Reshaping a minibinder against GrpE

The target was Protein GrpE from the Parcubacteria group.

Target sequence: MVQKKKSPKEILAERDKYLAGWQRAQADYVNLQKEMEENRSKYAAYAKQDILEEILPIIDHFEEGLKHIPKDQKKESWITGIEHIKKQLDDFCGRQGLESFGKKGDEFDPEKHEALSQEENDKMEGKVIKVVKKGYIRGEKVIRPAQVVVGSKAKKK

Starting binder sequence: SFREFIEELLAIILEYLLKAIENGHEELQAKAYEYLVEMLEELMDREIRKLLKRLIKAYRRGDEEETEKLAEEIMEIIERRARRRRRRRRRR

Structure prediction before any mutation:
Amino acid sequence: MVQKKKSPKEILAERDKYLAGWQRAQADYVNLQKEMEENRSKYAAYAKQDILEEILPIIDHFEEGLKHIPKDQKKESWITGIEHIKKQLDDFCGRQGLESFGKKGDEFDPEKHEALSQEENDKMEGKVIKVVKKGYIRGEKVIRPAQVVVGSKAKKK
Amino acid sequence: SFREFIEELLAIILEYLLKAIENGHEELQAKAYEYLVEMLEELMDREIRKLLKRLIKAYRRGDEEETEKLAEEIMEIIERRARRRRRRRRRR
Repeated sequence: MVQKKKSPKEILAERDKYLAGWQRAQADYVNLQKEMEENRSKYAAYAKQDILEEILPIIDHFEEGLKHIPKDQKKESWITGIEHIKKQLDDFCGRQGLESFGKKGDEFDPEKHEALSQEENDKMEGKVIKVVKKGYIRGEKVIRPAQVVVGSKAKKK
Repeated sequence: SFREFIEELLAIILEYLLKAIENGHEELQAKAYEYLVEMLEELMDREIRKLLKRLIKAYRRGDEEETEKLAEEIMEIIERRARRRRRRRRRR
């Protein structure tokens, strides 16, 4: 019985075949890991954005509640505590890329502002006179427009 | 991470609920409660999820003492974890 020896060419060809297969498997593994991380990151980003959008009404309630506190009560420890918590929430949202906008004097921009009403004011024609609710933007996306009162030209008599 | 995001936000909302209860601000309590119910769906941590479920039940039945106790317990767990994470980062 004669054993057939592999030639040097056959050994080298088998090595090259296995090396190519290993390299392909390695590349596939790296590509799969990248794809899994991209998907995980994408779903986490969607979830964060949804949650951030849902807390905007809470921020509004904080701001509205603080506006209506009588001046003689503003220095009570529980009011200061609420203001601190509101600041923590603002800081948290800012770290996530959420930025507020909307102030008196801003040029009205229908992509960023929602005009609730108009008031006659020649000096402020086409500009924001009052901010009823702040707008919020995250990156380049307007999450919620600012709700504002816009100046309009006074009527002629 | 998403876990840190959820835990940090949960702690803030719980502290907000505690202050609203302490001062009898029912509208703010109701809003905080609504959000806590929504956050329960996002929690993967079994310990915090179990405590939050108990908190939600306590709040529904008007048990302010149990609600406050559970909120403080959850916030303590979150703070303890945050302290451990800060120690790990310093070692780098």

Every structure and outcome here was predicted from a modelled interface rather than measured.

The first round paired the binder swaps I12F and Y35F and was predicted to be deleterious. In the parent sequence, I12 on helix 1 lay against target L89 and F92, while Y35 on helix 2 rested on target E54, I55 and I58. The variant could not be placed reliably on the target. A bulky ring at position 12 may have crowded its neighbours, or the tyrosine hydroxyl may have mattered, but the effects could not be separated.

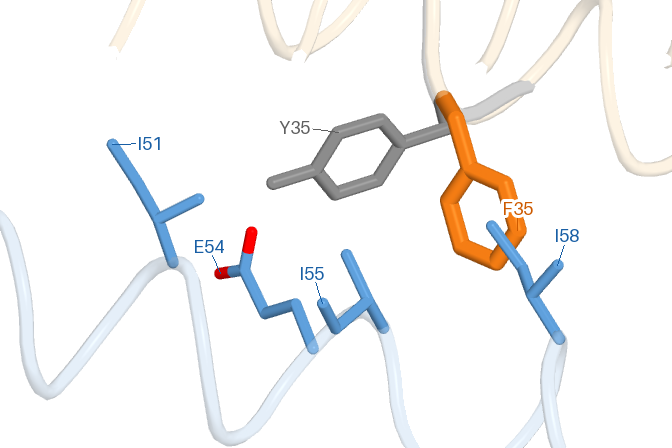
Y35F is overlaid on the parent pose near target I51, E54, I55 and I58, with the old side chain gray, the new one orange and target residues blue. The close-ups each come from a single predicted structure, whose polar contacts are dashed; the description keeps to bonds found in a majority of the models.

Round two tried Q29F on helix 2, and the prediction was deleterious. Binder Q29 had no stable contact with the target, and the variant's position was uncertain, so the contacts did not explain the loss.

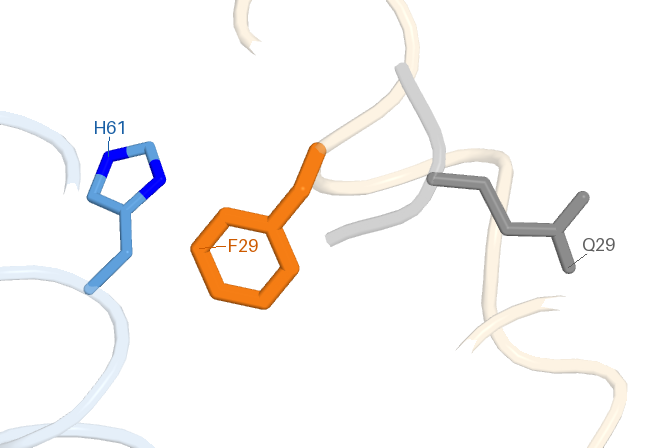
Q29F is overlaid on the parent pose with target H61.

In round three, I12S was predicted to be deleterious. A small, polar serine replaced the isoleucine that had met target L89 and F92, and no dependable binding mode emerged. This lone swap suggested that the greasy patch needed a hydrophobic partner at binder position 12.

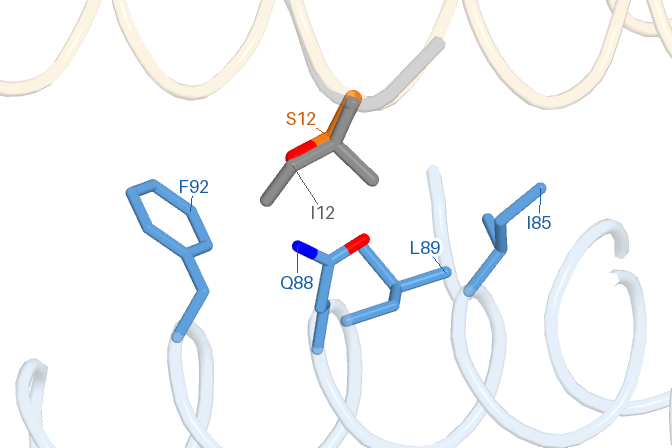
I12S is superimposed on the parent pose beside target I85, Q88, L89 and F92.

Round four combined I6Y and L9F on helix 1, a pair predicted to be deleterious. Binder I6 had only grazed target I51, whereas L9 nestled against target I55 and F92. The model could not settle where the variant sat. Larger aromatic side chains may have disturbed the fit between helices, though either swap could have been responsible.

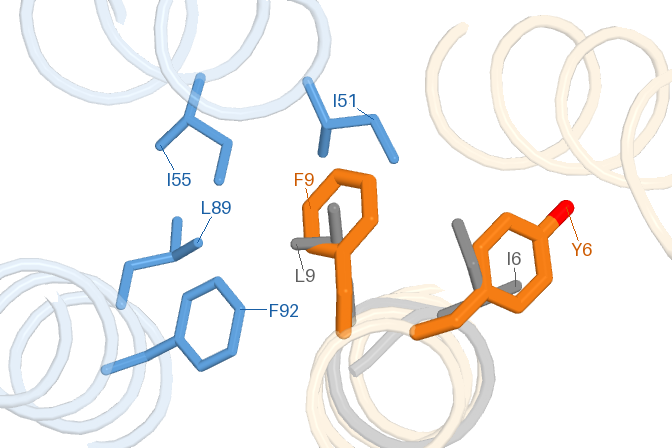
L9F and I6Y appear with target I51, I55, L89 and F92.

K19E and E42I followed in round five and were predicted to be deleterious. Binder K19 on helix 1 had leaned on target I85, and E42 on helix 2 on target I51. The variant's contacts were uncertain. Lysine can cover a hydrophobic neighbour with its long carbon stem, which the shorter glutamate may have done poorly, but the branched isoleucine might also have fitted badly.

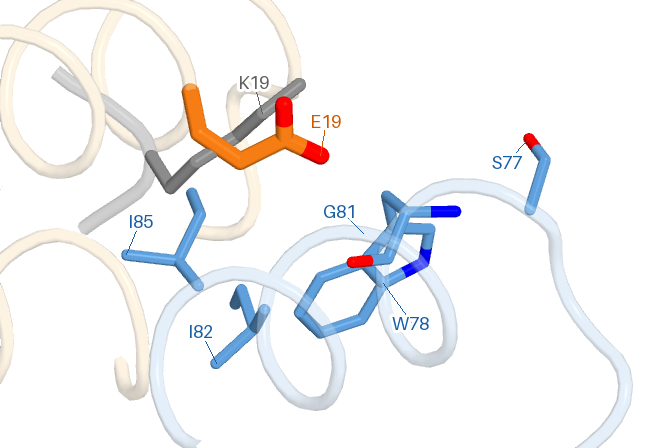
K19E appears with target W78, G81, I82 and I85.

For E8V in round six, the predicted effect was deleterious. Binder E8 on helix 1 had both touched target F92 and formed a salt bridge with target R95. Valine cannot supply that charge pairing, a plausible reason why the variant had no well-defined placement.

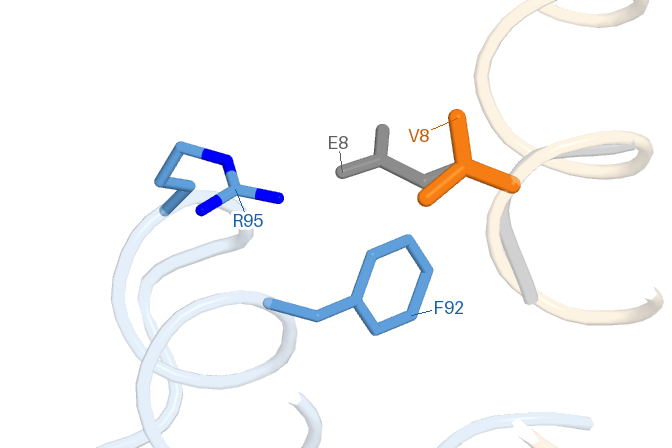
E8V is overlaid on the parent pose beside target F92 and R95.

Round seven joined E8V to E27K, and the combination was predicted to be deleterious. Binder E27 on helix 2 had just brushed target H61, and the new arrangement was unresolved. Reversing that charge did not rescue a design that had given up its bridge to target R95.

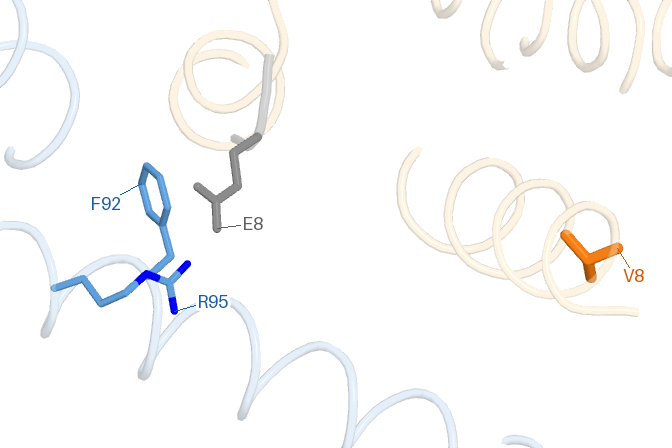
E8V from the double swap is laid onto the parent pose with target F92 and R95.

The helix 2 swaps of round eight, K31A and E42L, were predicted to be deleterious. Binder K31 had lain against target H61 and E42 against target I51, and the variant gave no trustworthy contacts. Alanine may have been too short to reach the histidine. Both hydrophobic replacements of E42 had come with a second swap, so neither could be blamed alone. The starting design remained the parent sequence.

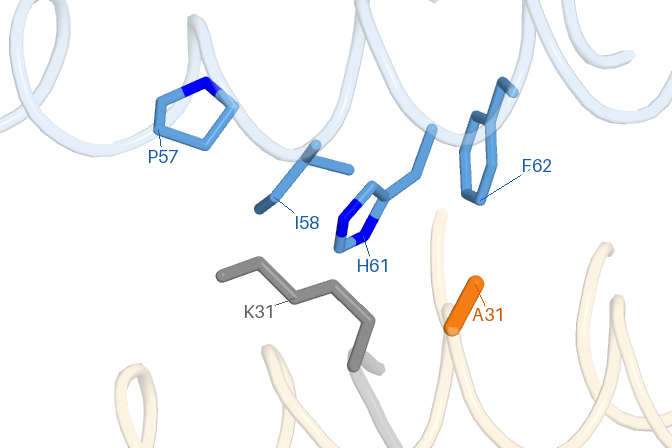
K31A appears with target P57, I58, H61 and F62.

Round nine brought L28M and Q29F together on helix 2 and was predicted to be beneficial. Binder L28 had made no lasting contact, but M28 formed a backbone hydrogen bond with target H61. F29, like the glutamine before it, had no regular partner. The binder also shifted: its L36 met target I58 and its M39 met target E54, while its Y35 left target I58.

Since Q29F alone had been deleterious, L28M appeared to make the difference, at least alongside F29. A backbone bond does not require methionine as such, so the flexible side chain may have helped by letting the helix reseat. Both swaps entered the parent sequence.

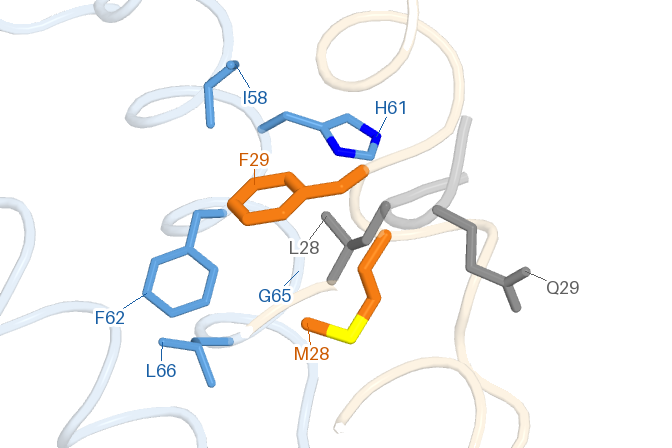
L28M and Q29F appear with target I58, H61, F62, G65 and L66.

In round ten, M28Y with Y35Q was predicted to be strongly deleterious. Binder M28 had supplied the backbone bond to target H61, and Y35 had rested on target E54. The variant could not be positioned with confidence. A rigid ring at position 28 may have upset the new seating, or glutamine may have covered too little surface at position 35.

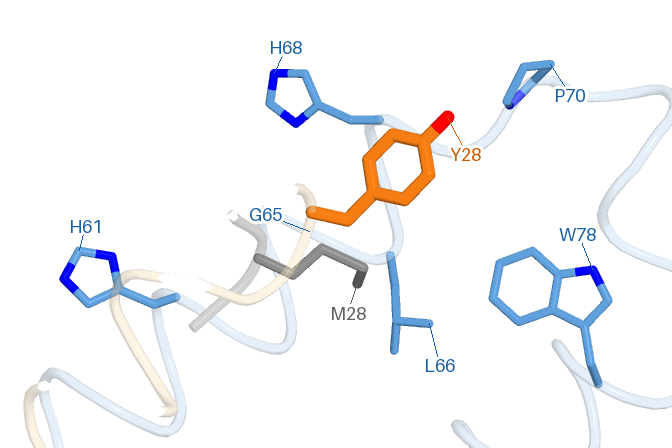
M28Y appears with target H61, G65, L66 and W78.

Round eleven introduced K19I and M39R, with a predicted effect that was strongly beneficial. On helix 1, binder K19 had touched target I82 and I85, and I19 kept both while adding target G81. Isoleucine plausibly suited this nonpolar surface, where glycine leaves room for a close approach. On helix 2, binder M39 had lain against target I51 and E54, whereas R39 formed a salt bridge with that glutamate. Either swap or both could have driven the gain, and both were carried forward.

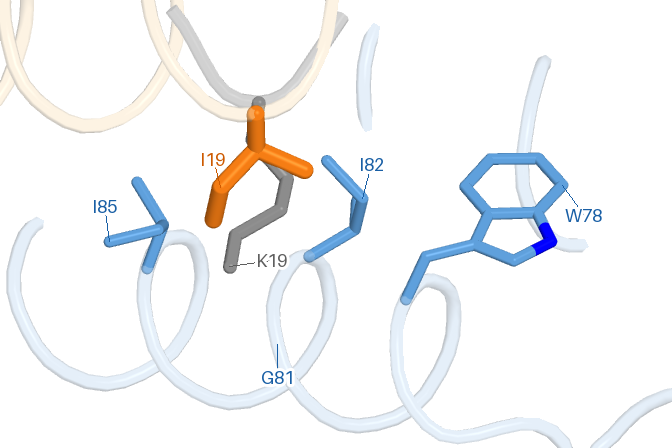
K19I appears with target W78, G81, I82 and I85.

E15L and Y16R, the helix 1 swaps of round twelve, were predicted to be strongly deleterious. Binder E15 had contacted target I85, and Y16 had spanned target F62, I82 and I85. No reliable complex was obtained for the variant. Putting a charged arginine into that hydrophobic cluster seemed the likelier problem, although E15L was not tested apart.

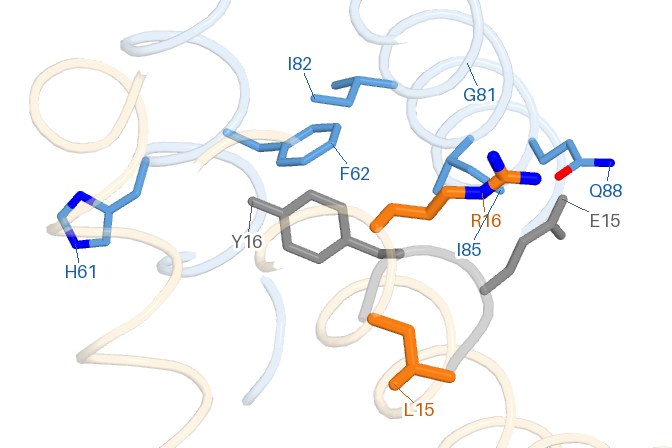
Y16R and E15L appear with target F62, I82, I85 and Q88.

Round thirteen tested S1F and Y33W, and the prediction was strongly deleterious. Binder position 1, in the terminal loop, engaged the target neither before nor after. Y33 on helix 2 had fitted against target I58, H61 and F62 and hydrogen-bonded to the histidine, but W33 merely skimmed target F62. Binder I12 also lost contact with target Q88. These losses pointed toward a poor fit for the larger tryptophan, without isolating it.

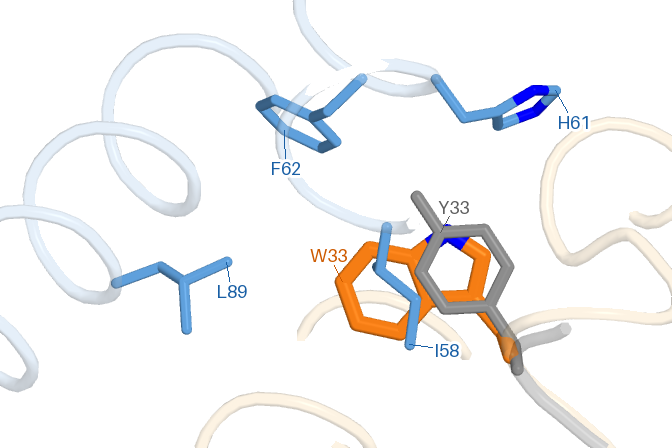
Y33W appears with target I58, H61, F62 and L89.

In round fourteen, A32V and Y33F on helix 2 were predicted to be strongly deleterious. Binder A32 had lightly touched target I58, and the variant's placement was unclear. Phenylalanine lacks the hydroxyl with which Y33 probably bonded to target H61, while valine adds bulk and favors helices less than alanine. Either change might have caused the loss.

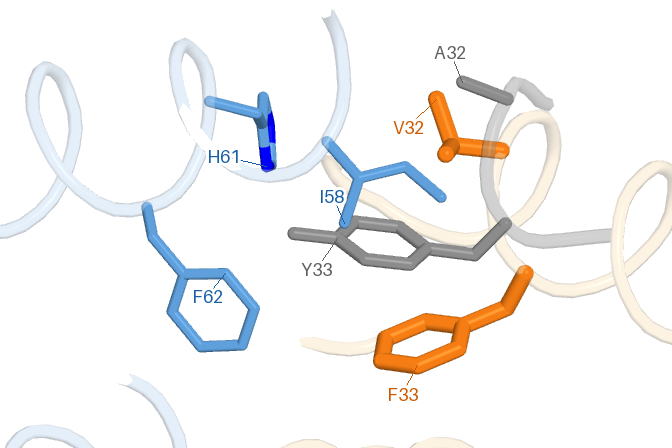
Y33F and A32V are overlaid on the parent pose near target I58, H61 and F62.

Round fifteen made the swap R90A on helix 4, which was predicted to be beneficial. Neither arginine nor alanine held a contact with the target, yet the interface rearranged. Binder E27 gained a backbone hydrogen bond to target H61, M28 reached target G65, and K31 settled against target H61. Meanwhile binder Y33 lost its packing with target I58 and F62, and L36 left target I58. The effect was presumably indirect, and the contacts did not reveal how it arose. The swap was kept.

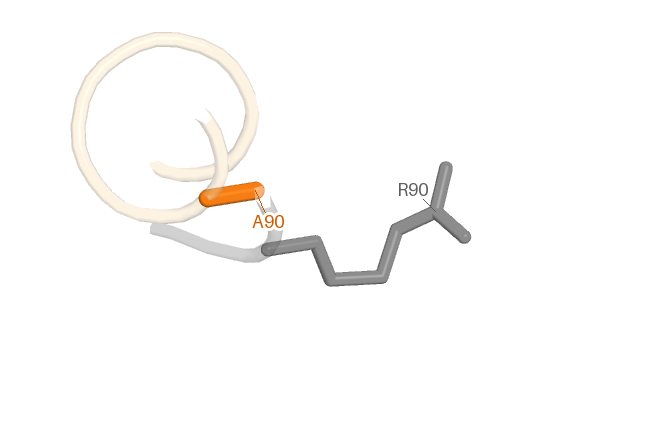
R90A is shown with no target residue near enough to draw.

The best design overall carried K19I, L28M, Q29F, M39R and R90A. It had a confidently modelled interface and was predicted to bind far better than the start.

Final binder sequence: SFREFIEELLAIILEYLLIAIENGHEEMFAKAYEYLVERLEELMDREIRKLLKRLIKAYRRGDEEETEKLAEEIMEIIERRARRRRRRRARR

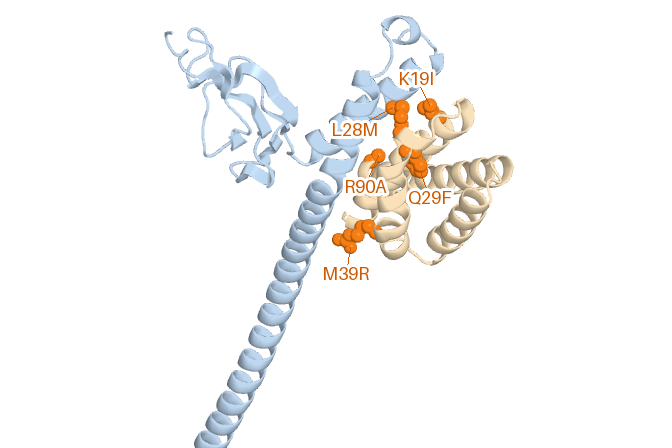
The whole final complex is shown with the target pale blue, the binder pale orange and the side chains that differ from the start as orange spheres.

Taken together, the predictions favored a hydrophobic stripe along binder helix 1. F2 and F5 covered the region around target A47, I51 and L52, while L9 and I12 shared target F92. Y16 reached target F62, I82 and I85, and I19 lay over target G81, I82 and I85. Farther along, binder N23 and H25 met target W78. On helix 2, the favored design placed a flexible M28 by target G65, a long K31 by target I58 and H61, and a nonpolar L43 by target I51. Binder Y35 covered target I55 and I58 and hydrogen-bonded to target E54. Matched charges accompanied this packing, with acidic binder E8 facing target R95 and basic binder R39 facing target E54, and each improved design offered target H61 a hydrogen bond.

The clearest things the predictions disfavored were a small polar residue at binder position 12, trading the acid at position 8 for valine, and Q29F without L28M. Paired swaps argued more tentatively against larger rings at positions 6, 9, 12 and 28, an acid at position 19, a charge at position 16, and replacing the tyrosines at 33 and 35, although Y33 lost packing contacts in the final model.